# Designing a minibinder against a PoNe immunity protein

Our target is a PoNe immunity protein domain-containing protein from the Bacillus cereus group.

Target sequence: MESICIDKFNCLYSMGRPMEVLRDFYPEIIEAMKKGWSGKYRYIDLLWVLSIGLMLDVSKDYIIELEKLVEKEKLNDYLIDFLFSYKDENWEGNTTEFIFVDPYKSIYRVVNAKNKEESVKELKEYLEGKWYKGHSDTGWYDSHENKNDIYNGYWSYESGAIVKILKLDDSSLKNTLYYPYDMVHYQRK

Starting binder sequence: MSEEQKRELGWVRETLKVLIKYIGDEEKKEEYKKMLKEVEKEAIEGKYLKELKELLLKGLDEV

Computed backbone of the complex, before any changes:
């Protein structure tokens, strides 16, 4: 199941493994997606796997595999279409609606801000004010009994992908919770 | 413990939860559960964190 691979990926990223190690692991995640991804019931898996693939500059072949899954499941979503269009100029999805308005409609304001500075502002508000609460349906949302715990093992991979796609100056996001700064700044050797 | 060691202990705690969730070997699962109890009580000395991280990385390869 893809959830095993995604949880392993999160552990590896959170401990600071090199991005090339994570990139080498990515094909295993794609194989897991092909075997068992169930469309809108596992929307977050698709969003994060796609976002990670974009930030790690994976082969377009992997992006095409994800497109096939989305087409088979007939998943129509603004954010997913936006992400595919970055890597595949032939992607024709033009969905204006969000499957999960909370929290992802905030991304619409990031993408459609009047300039890059406002995009960063909107994204920071999303990360600080919407992201954690907007994922209340995940198994990790209630796992923190100590709010002063300084460990962060949850990542907004979609925020990182957005920064990379829009070429935003993310210097103000470097220490923002959930922001995958190191992955955004990865350049393939 | 330093702040860096506290972060490392947080990683150990959360990675143990992942291993307990997915490991098929019941004996290893019970060992991870015992380790998690020690980690949640903060009964693990900082000098053993390197060995724990290596053990958990090996465990992740098995799930």
């Amino acid at each position: 199941m893809e959830s095993i691979c995604i949880d392993k990926f999160n552990c590896l990223y959170s401990m600071g493994r090199p991005m090339e190690v994570l990139r080498d692991f990515y094909p295993e995640i794609i194989e897991a997606m092909k075997k068992g991804w169930s469309g809108k019931y596992r929307y977050i898996d698709l969003l994060w796997v796609l976002s990670i693939g974009l930030m790690l500059d994976v082969s377009k072949d992997y992006i095409i595999e994800l497109e096939k899954l989305v087409e088979k499941e007939k998943l129509n979503d603004y954010l997913i279409d936006f992400l595919f269009s970055y890597k595949d100029e032939n992607w024709e999805g033009n969905t204006t609606e969000f499957i999960f308005v909370d929290p992802y409609k905030s991304i619409y304001r990031v993408v459609n801000a009047k300039n890059k500075e406002e995009s960063v502002k909107e994204l920071k508000e999303y990360l600080e004010g919407k992201w954690y609460k907007g994922h209340s349906d995940t198994g990790w949302y209630d796992s923190h009994e100590n709010k002063n715990d300084i460990y962060n093992g949850y990542w907004s991979y979609e925020s990182g992908a957005i920064v990379k796609i829009l070429k935003l100056d993310d210097s103000s996001l470097k220490n923002t919770l959930y922001y995958p700064y190191d992955m955004v700044h990865y350049q393939r050797k | 413990m330093s702040e860096e060691q506290k972060r490392e202990l947080g990683w150990v705690r959360e990675t143990l939860k992942v291993l307990i969730k997915y490991i098929g070997d019941e004996e290893k699962k019970e060992e991870y559960k015992k380790m998690l109890k020690e980690v949640e009580k903060e009964a693990i000395e900082g000098k053993y964190l390197k060995e724990l991280k290596e053990l958990l990385l090996k465990g992740l390869d098995e799930v």

Every structure here, and every verdict on whether a mutation helps, harms or leaves binding alone, is computed rather than measured.

## 1. p.Val39Ile

We begin in the binder's second helix with p.Val39Ile, which is predicted to be tolerated. Isoleucine adds one carbon to a branched, hydrophobic side chain, but neither residue keeps in touch with the target, which probably explains the indifference. The starting design remains the parent, the best design so far and the basis of the next variant.

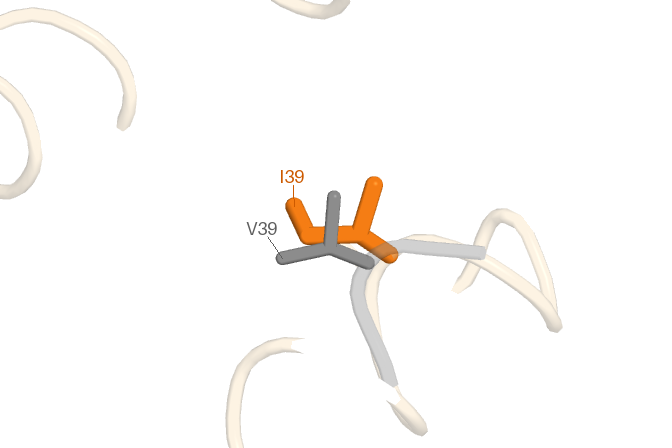
Binder mutation p.Val39Ile, with the old side chain gray and the new one orange; target residues, blue in close-ups, are too distant to appear here. Here and below, any dashes link polar atoms that lie close in one sampled model; the text follows the consensus of the predictions, so the two can differ.

## 2. p.Glu14Gln/p.Leu52Lys

With p.Glu14Gln/p.Leu52Lys, in the first and third helices, the modelled interaction gets weaker. The binder's Glu14 rests against target Tyr151, whereas the neutral Gln14 lies against target Gly153. Position 52 has no lasting partner on the target either way.

The binder also moves. Its Lys17 gains a salt bridge to target Glu145, but its Arg7, Trp11 and Val63 let go of target Ile150, Tyr151 and Lys8, respectively. Those losses may outweigh the gain, though we cannot say which mutation causes them. We keep the parent.

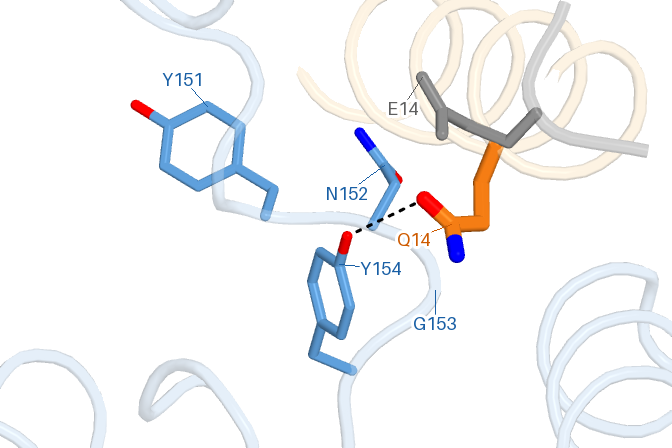
Binder mutation p.Glu14Gln beside target Tyr151, Asn152, Gly153 and Tyr154.

## 3. p.Glu14Gln/p.Val63Ile

Now take p.Glu14Gln/p.Val63Ile, which is predicted to stabilize the complex. The binder repositions, and its Gln14 exchanges target Tyr151 for Cys11 and Gly153, with a hydrogen bond to target Ser14. At the binder's tail, Val63 touches only target Lys8, while the longer Ile63 reaches Ile4 too. Binder Arg7 again leaves target Ile150.

An amide can both donate and accept hydrogen bonds, and isoleucine offers more hydrophobic surface, so either mutation could help. But Gln14 also appears in the previous variant, so its company evidently matters. This pair becomes the new parent.

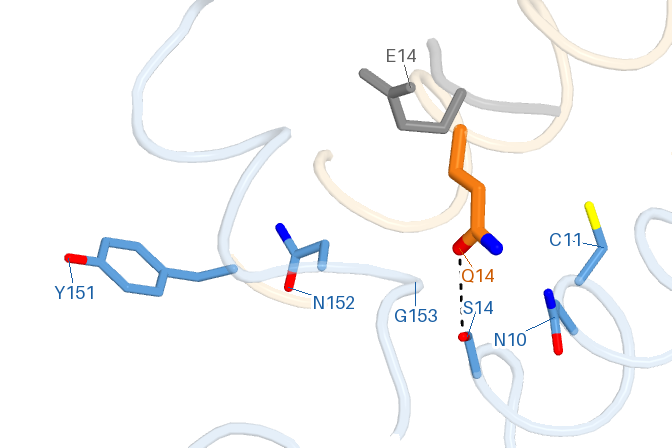
Binder mutation p.Glu14Gln among target residues including Cys11, Ser14, Tyr151 and Gly153.

## 4. p.Gln14Leu/p.Lys53Met

The pair p.Gln14Leu/p.Lys53Met leaves the modelled interaction about as strong as before. Binder Leu14 stays against target Gly153 but loses Cys11, and its side chain cannot hydrogen-bond to Ser14. In the binder's third helix, Lys53 only grazes target Met15, whereas Met53 settles against it. A hydrophobic gain may be offsetting a polar loss, or both may be minor. Neither mutation is carried forward.

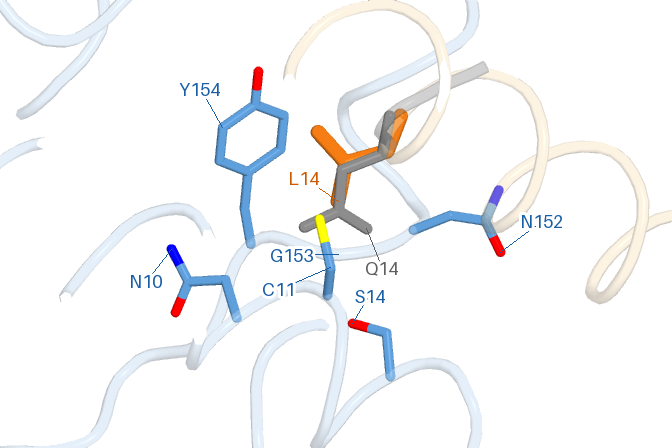
Binder mutation p.Gln14Leu with nearby target residues, including Cys11, Ser14, Gly153 and Tyr154.

## 5. p.Leu60Arg

Next comes p.Leu60Arg, in the third helix, and it is predicted to be severely damaging. In the parent, Leu60 lays its side chain against target Cys11, while its backbone hydrogen-bonds to target Lys8. The variant cannot be placed reliably on the target, so we have no new contacts to read. Plausibly, a long, positive side chain is a poor fit for a hydrophobic spot beside a lysine. Leu60 stays.

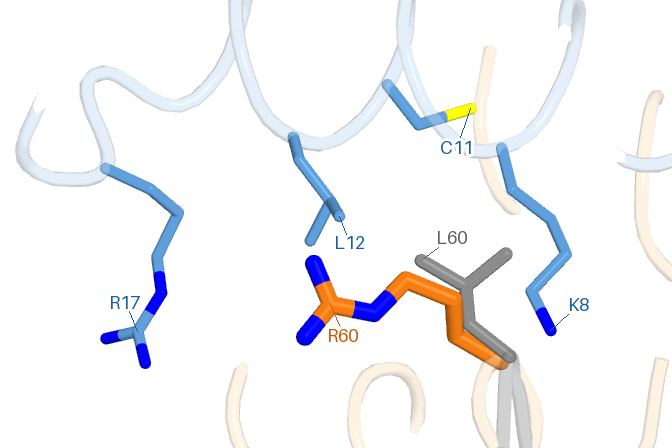
Binder mutation p.Leu60Arg, overlaid on the parent's pose, with target Lys8, Cys11, Leu12 and Arg17.

## 6. p.Arg13Tyr

Back in the first helix, p.Arg13Tyr is predicted to destabilize the complex. Binder Arg13 forms a salt bridge with target Asp149; tyrosine lacks the charge and finds no regular partner. Elsewhere, binder Gln14 loses its hydrogen bond to target Ser14, although binder Lys53 closes in on target Met15. The likely lesson is that aromatic bulk cannot stand in for this charge pair. The parent is unchanged.

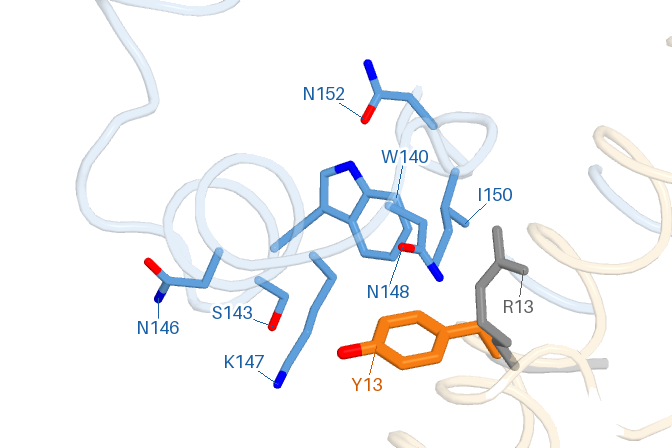
Binder mutation p.Arg13Tyr with target residues including Trp140, Asn148, Ile150 and Asn152.

## 7. p.Lys50Asp

What about p.Lys50Asp, a charge reversal in the third helix? The modelled interaction gets stronger. Neither lysine nor aspartate holds onto the target here, so direct contacts do not explain the result.

The differences lie elsewhere. Binder Glu3 and Lys6 now lean against target Tyr151, and Glu3 hydrogen-bonds to it. Meanwhile, binder Trp11 gives up target Met15, and binder Gln14 gives up target Cys11 and Ser14. An indirect effect on the binder's charge balance or helix arrangement is conceivable, but that is conjecture. This variant becomes the parent.

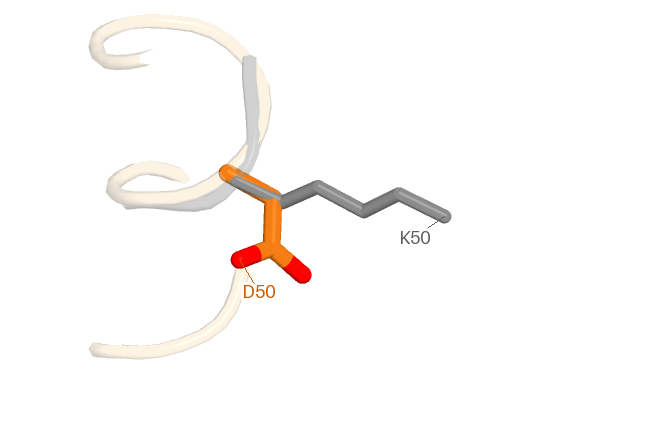
Binder mutation p.Lys50Asp, with the old binder overlaid on the new pose and no target residue near enough to draw.

## 8. p.Lys53Gln

One turn along the same helix, p.Lys53Gln makes the modelled interaction much weaker. In this parent, Lys53 lies against target Met15, and glutamine fails to maintain that contact. Binder Trp11 and Thr15 pick up Met15 instead, and Gln14 returns to target Cys11, but binder Glu3 and Lys6 lose target Tyr151.

Remember that lysine has a long hydrocarbon stem. That stem may be what suits Met15, which would fit the earlier tolerance of methionine, albeit in another parent and with a second mutation. We retain Lys53.

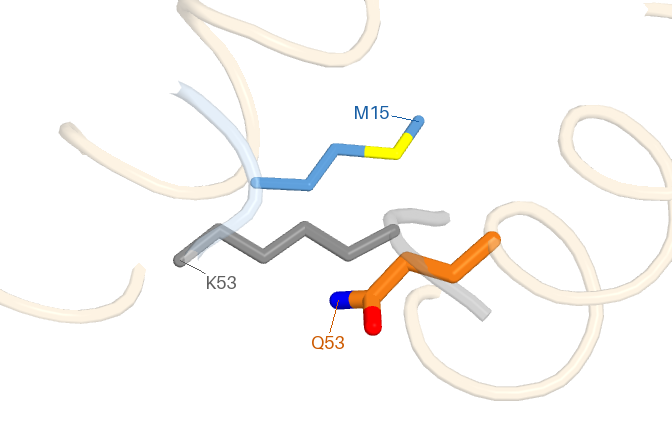
Binder mutation p.Lys53Gln next to target Met15.

## 9. p.Glu45Gln/p.Lys53Gln

The combination p.Glu45Gln/p.Lys53Gln is predicted to be damaging. Binder position 45 sits in a loop and engages the target in neither form. The binder shifts, and this time Gln53 does rest against target Met15, so merely touching Met15 is not enough. Binder Trp11 regains Met15 and Gln14 regains target Cys11 and Ser14, yet binder Glu3 and Lys6 again release target Tyr151, which may be the costlier change. The parent stands.

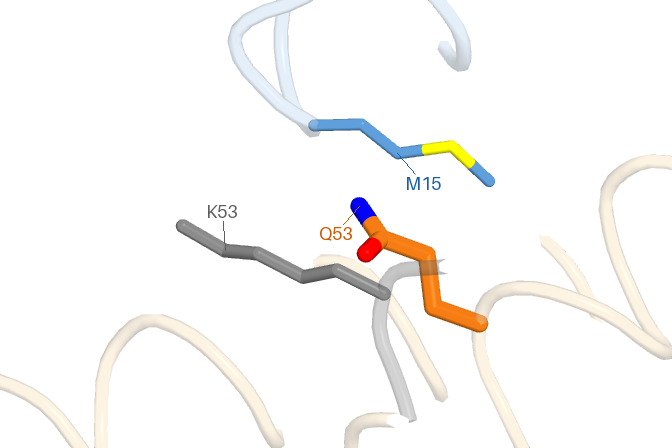
The p.Lys53Gln half of this binder variant, shown with target Met15.

## 10. p.Ala43Val/p.Lys53Gln

For p.Ala43Val/p.Lys53Gln, the prediction is a destabilized complex. The binder's loop residue 43 forms no persistent target contact as alanine or valine, and Gln53 only brushes target Met15. In an altered pose, binder Gln14 hydrogen-bonds to target Ser14 and the backbone of Gly153. However, binder Glu3 and Arg7 no longer nestle against target Tyr151, and Arg7 loses its hydrogen bond to the backbone of target Asn175. The new bonds apparently do not compensate, and we keep the parent.

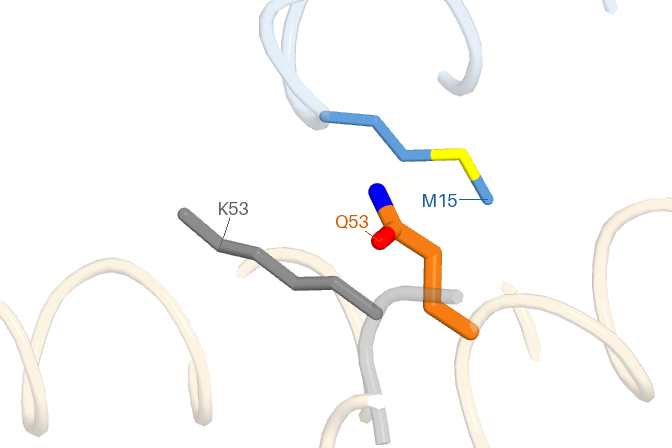
Target Met15 alongside binder mutation p.Lys53Gln.

## 11. p.Asp25Ser/p.Lys53Gln

When the parent receives p.Asp25Ser/p.Lys53Gln, the modelled interaction gets weaker. Binder position 25, in another loop, has no stable target partner before or after, and Gln53 again just skims target Met15. Binder Trp11 and Gln14 recover their older contacts, while Glu3 stops leaning on target Tyr151 and Arg7 loses target Asn175 and Leu177. Once more, the start of the first helix seems to pay the price. Both mutations are dropped.

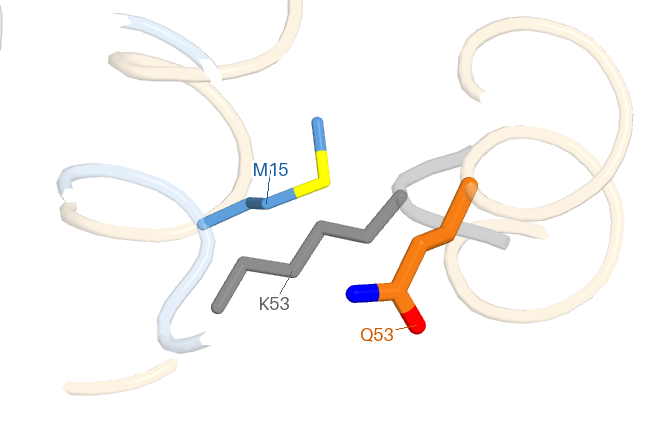
Binder position 53 before and after p.Lys53Gln, with target Met15.

## 12. p.Glu40Gln/p.Lys53Gln

Here p.Glu40Gln/p.Lys53Gln removes one charge of each sign, and it is predicted to be damaging. Binder position 40, in the second helix, stays out of the interface, while Gln53 makes only glancing contact with target Met15. We see a familiar exchange: binder Trp11 and Gln14 regain target Met15, Cys11 and Ser14, as binder Glu3 and Lys6 lose target Tyr151. Since net charge is preserved, overall charge alone seems an unlikely explanation. We stay with the parent.

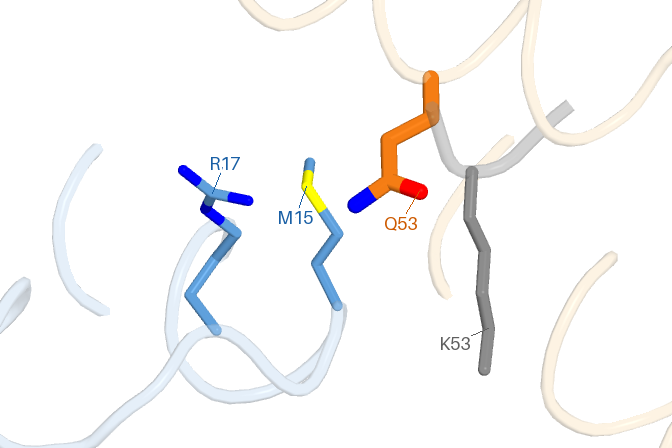
Binder mutation p.Lys53Gln near target Met15 and Arg17.

## 13. p.Gln14Ile/p.Thr15Phe

Two neighbors in the first helix change in p.Gln14Ile/p.Thr15Phe, which is predicted to destabilize the complex greatly. The parent's Gln14 touches target Gly153 and Tyr154 and hydrogen-bonds to the latter. Ile14 cannot make that bond and sits against target Asp149, Asn152 and Gly153. Binder Phe15 keeps threonine's contact with target Cys11 and adds Met15.

The binder is displaced, and its Lys21 gains a salt bridge to target Asp7, but its Glu3 and Lys6 leave target Tyr151. The added bulk may push the helix out of place, though we cannot separate that from the lost hydrogen bond. Neither mutation is kept.

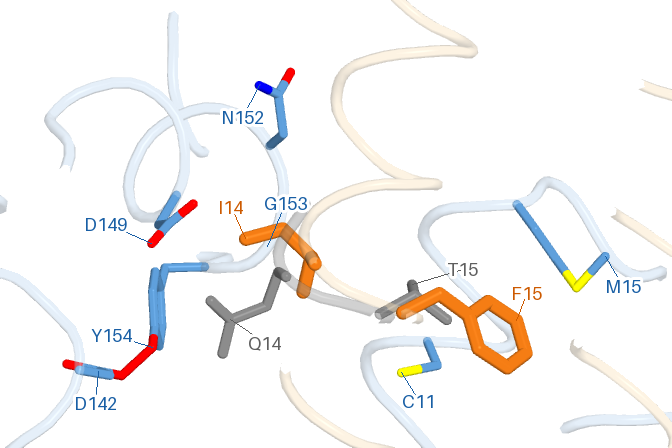
Binder mutations p.Gln14Ile/p.Thr15Phe with target residues including Cys11, Met15, Asp149, Gly153 and Tyr154.

## 14. p.Tyr22Ile

With p.Tyr22Ile, near the end of the first helix, the modelled interaction gets far weaker. Binder Tyr22 does two jobs: it lies against target Ile4 and Asp7, and it hydrogen-bonds to Asp7. Isoleucine retains only Ile4. The binder resettles with its Arg7 and Trp11 against target Asn152, and its Glu3 and Lys6 off target Tyr151. Tyrosine's reach and hydroxyl probably anchor this end of the helix, and it stays.

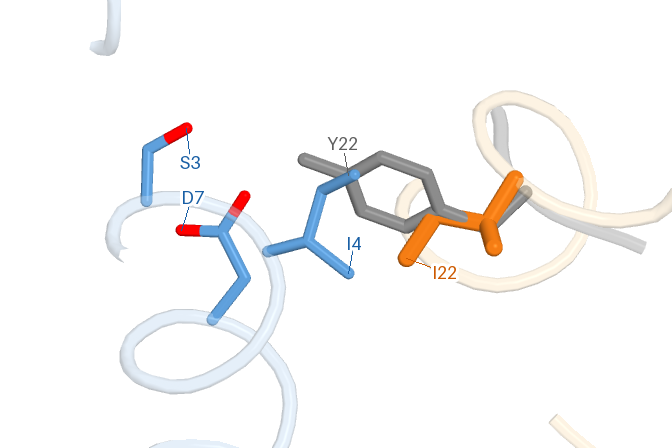
Binder mutation p.Tyr22Ile facing target Ser3, Ile4 and Asp7.

## 15. p.Asp25Ser

On its own, p.Asp25Ser is predicted to be tolerated. Neither side chain at this loop position engages the target consistently, and the parent is retained. This result suggests that p.Lys53Gln accounts for the setback in variant 11.

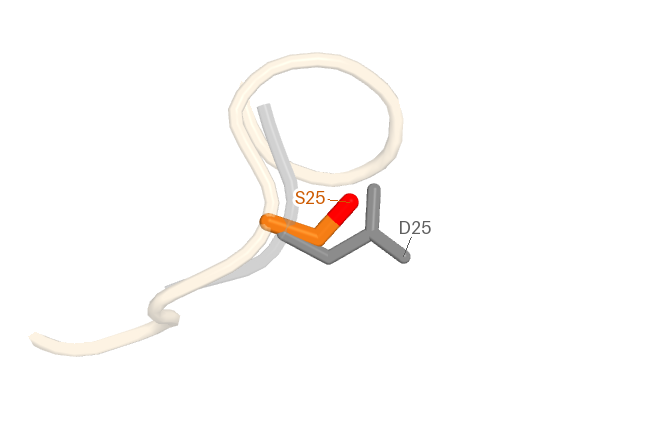
Binder mutation p.Asp25Ser, with no target residue close enough to show.

## What the predictions favor

The best design is variant 7, carrying p.Glu14Gln/p.Lys50Asp/p.Val63Ile. Its modelled interaction is far stronger than that of the starting design, and its interface is predicted with confidence.

Final binder sequence: MSEEQKRELGWVRQTLKVLIKYIGDEEKKEEYKKMLKEVEKEAIEGKYLDELKELLLKGLDEI

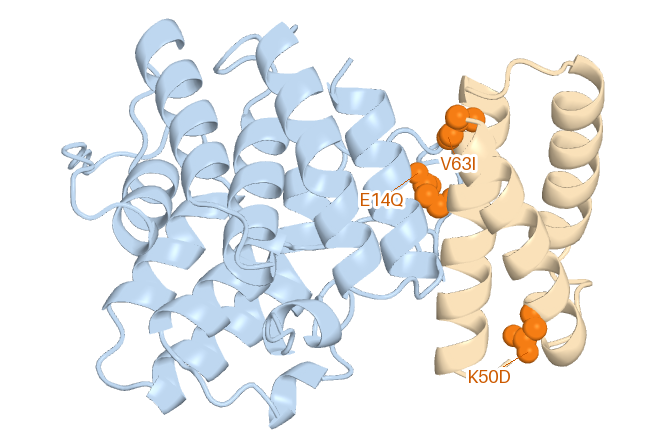
The whole final complex, with the target pale blue, the binder pale orange and the side chains that differ from the start as orange spheres.

So what does this target want? The predictions favor a first helix held along its length. At one end, binder Glu3, Lys6 and Arg7 gather around target Tyr151, and Arg7 also reaches Asn175 and Leu177. That cluster is never mutated, but it repeatedly loosens in poorer variants. In the middle, the models favor a positive side chain at binder position 13 for target Asp149. They accommodate glutamine at 14, beside target Gly153 and Tyr154, although leucine is tolerated in one pairing. Binder Trp11, Thr15 and Val18 fill out this face, and at the far end the preference is for tyrosine at 22, bonded to target Asp7.

On the third helix and tail, the predictions favor hydrocarbon surface: binder Lys53 and Leu57 against target Met15, and Leu60 against target Cys11 and Leu12. Binder Ile63 is predicted to be advantageous together with Gln14, and Asp50 on its own, apparently indirectly.

They argue against arginine at binder position 60, glutamine at 53, isoleucine at 22, tyrosine at 13, and isoleucine with phenylalanine at 14 and 15. Several of those variants gain contacts and still fare worse, so weigh each new contact against what the rest of the interface gives up.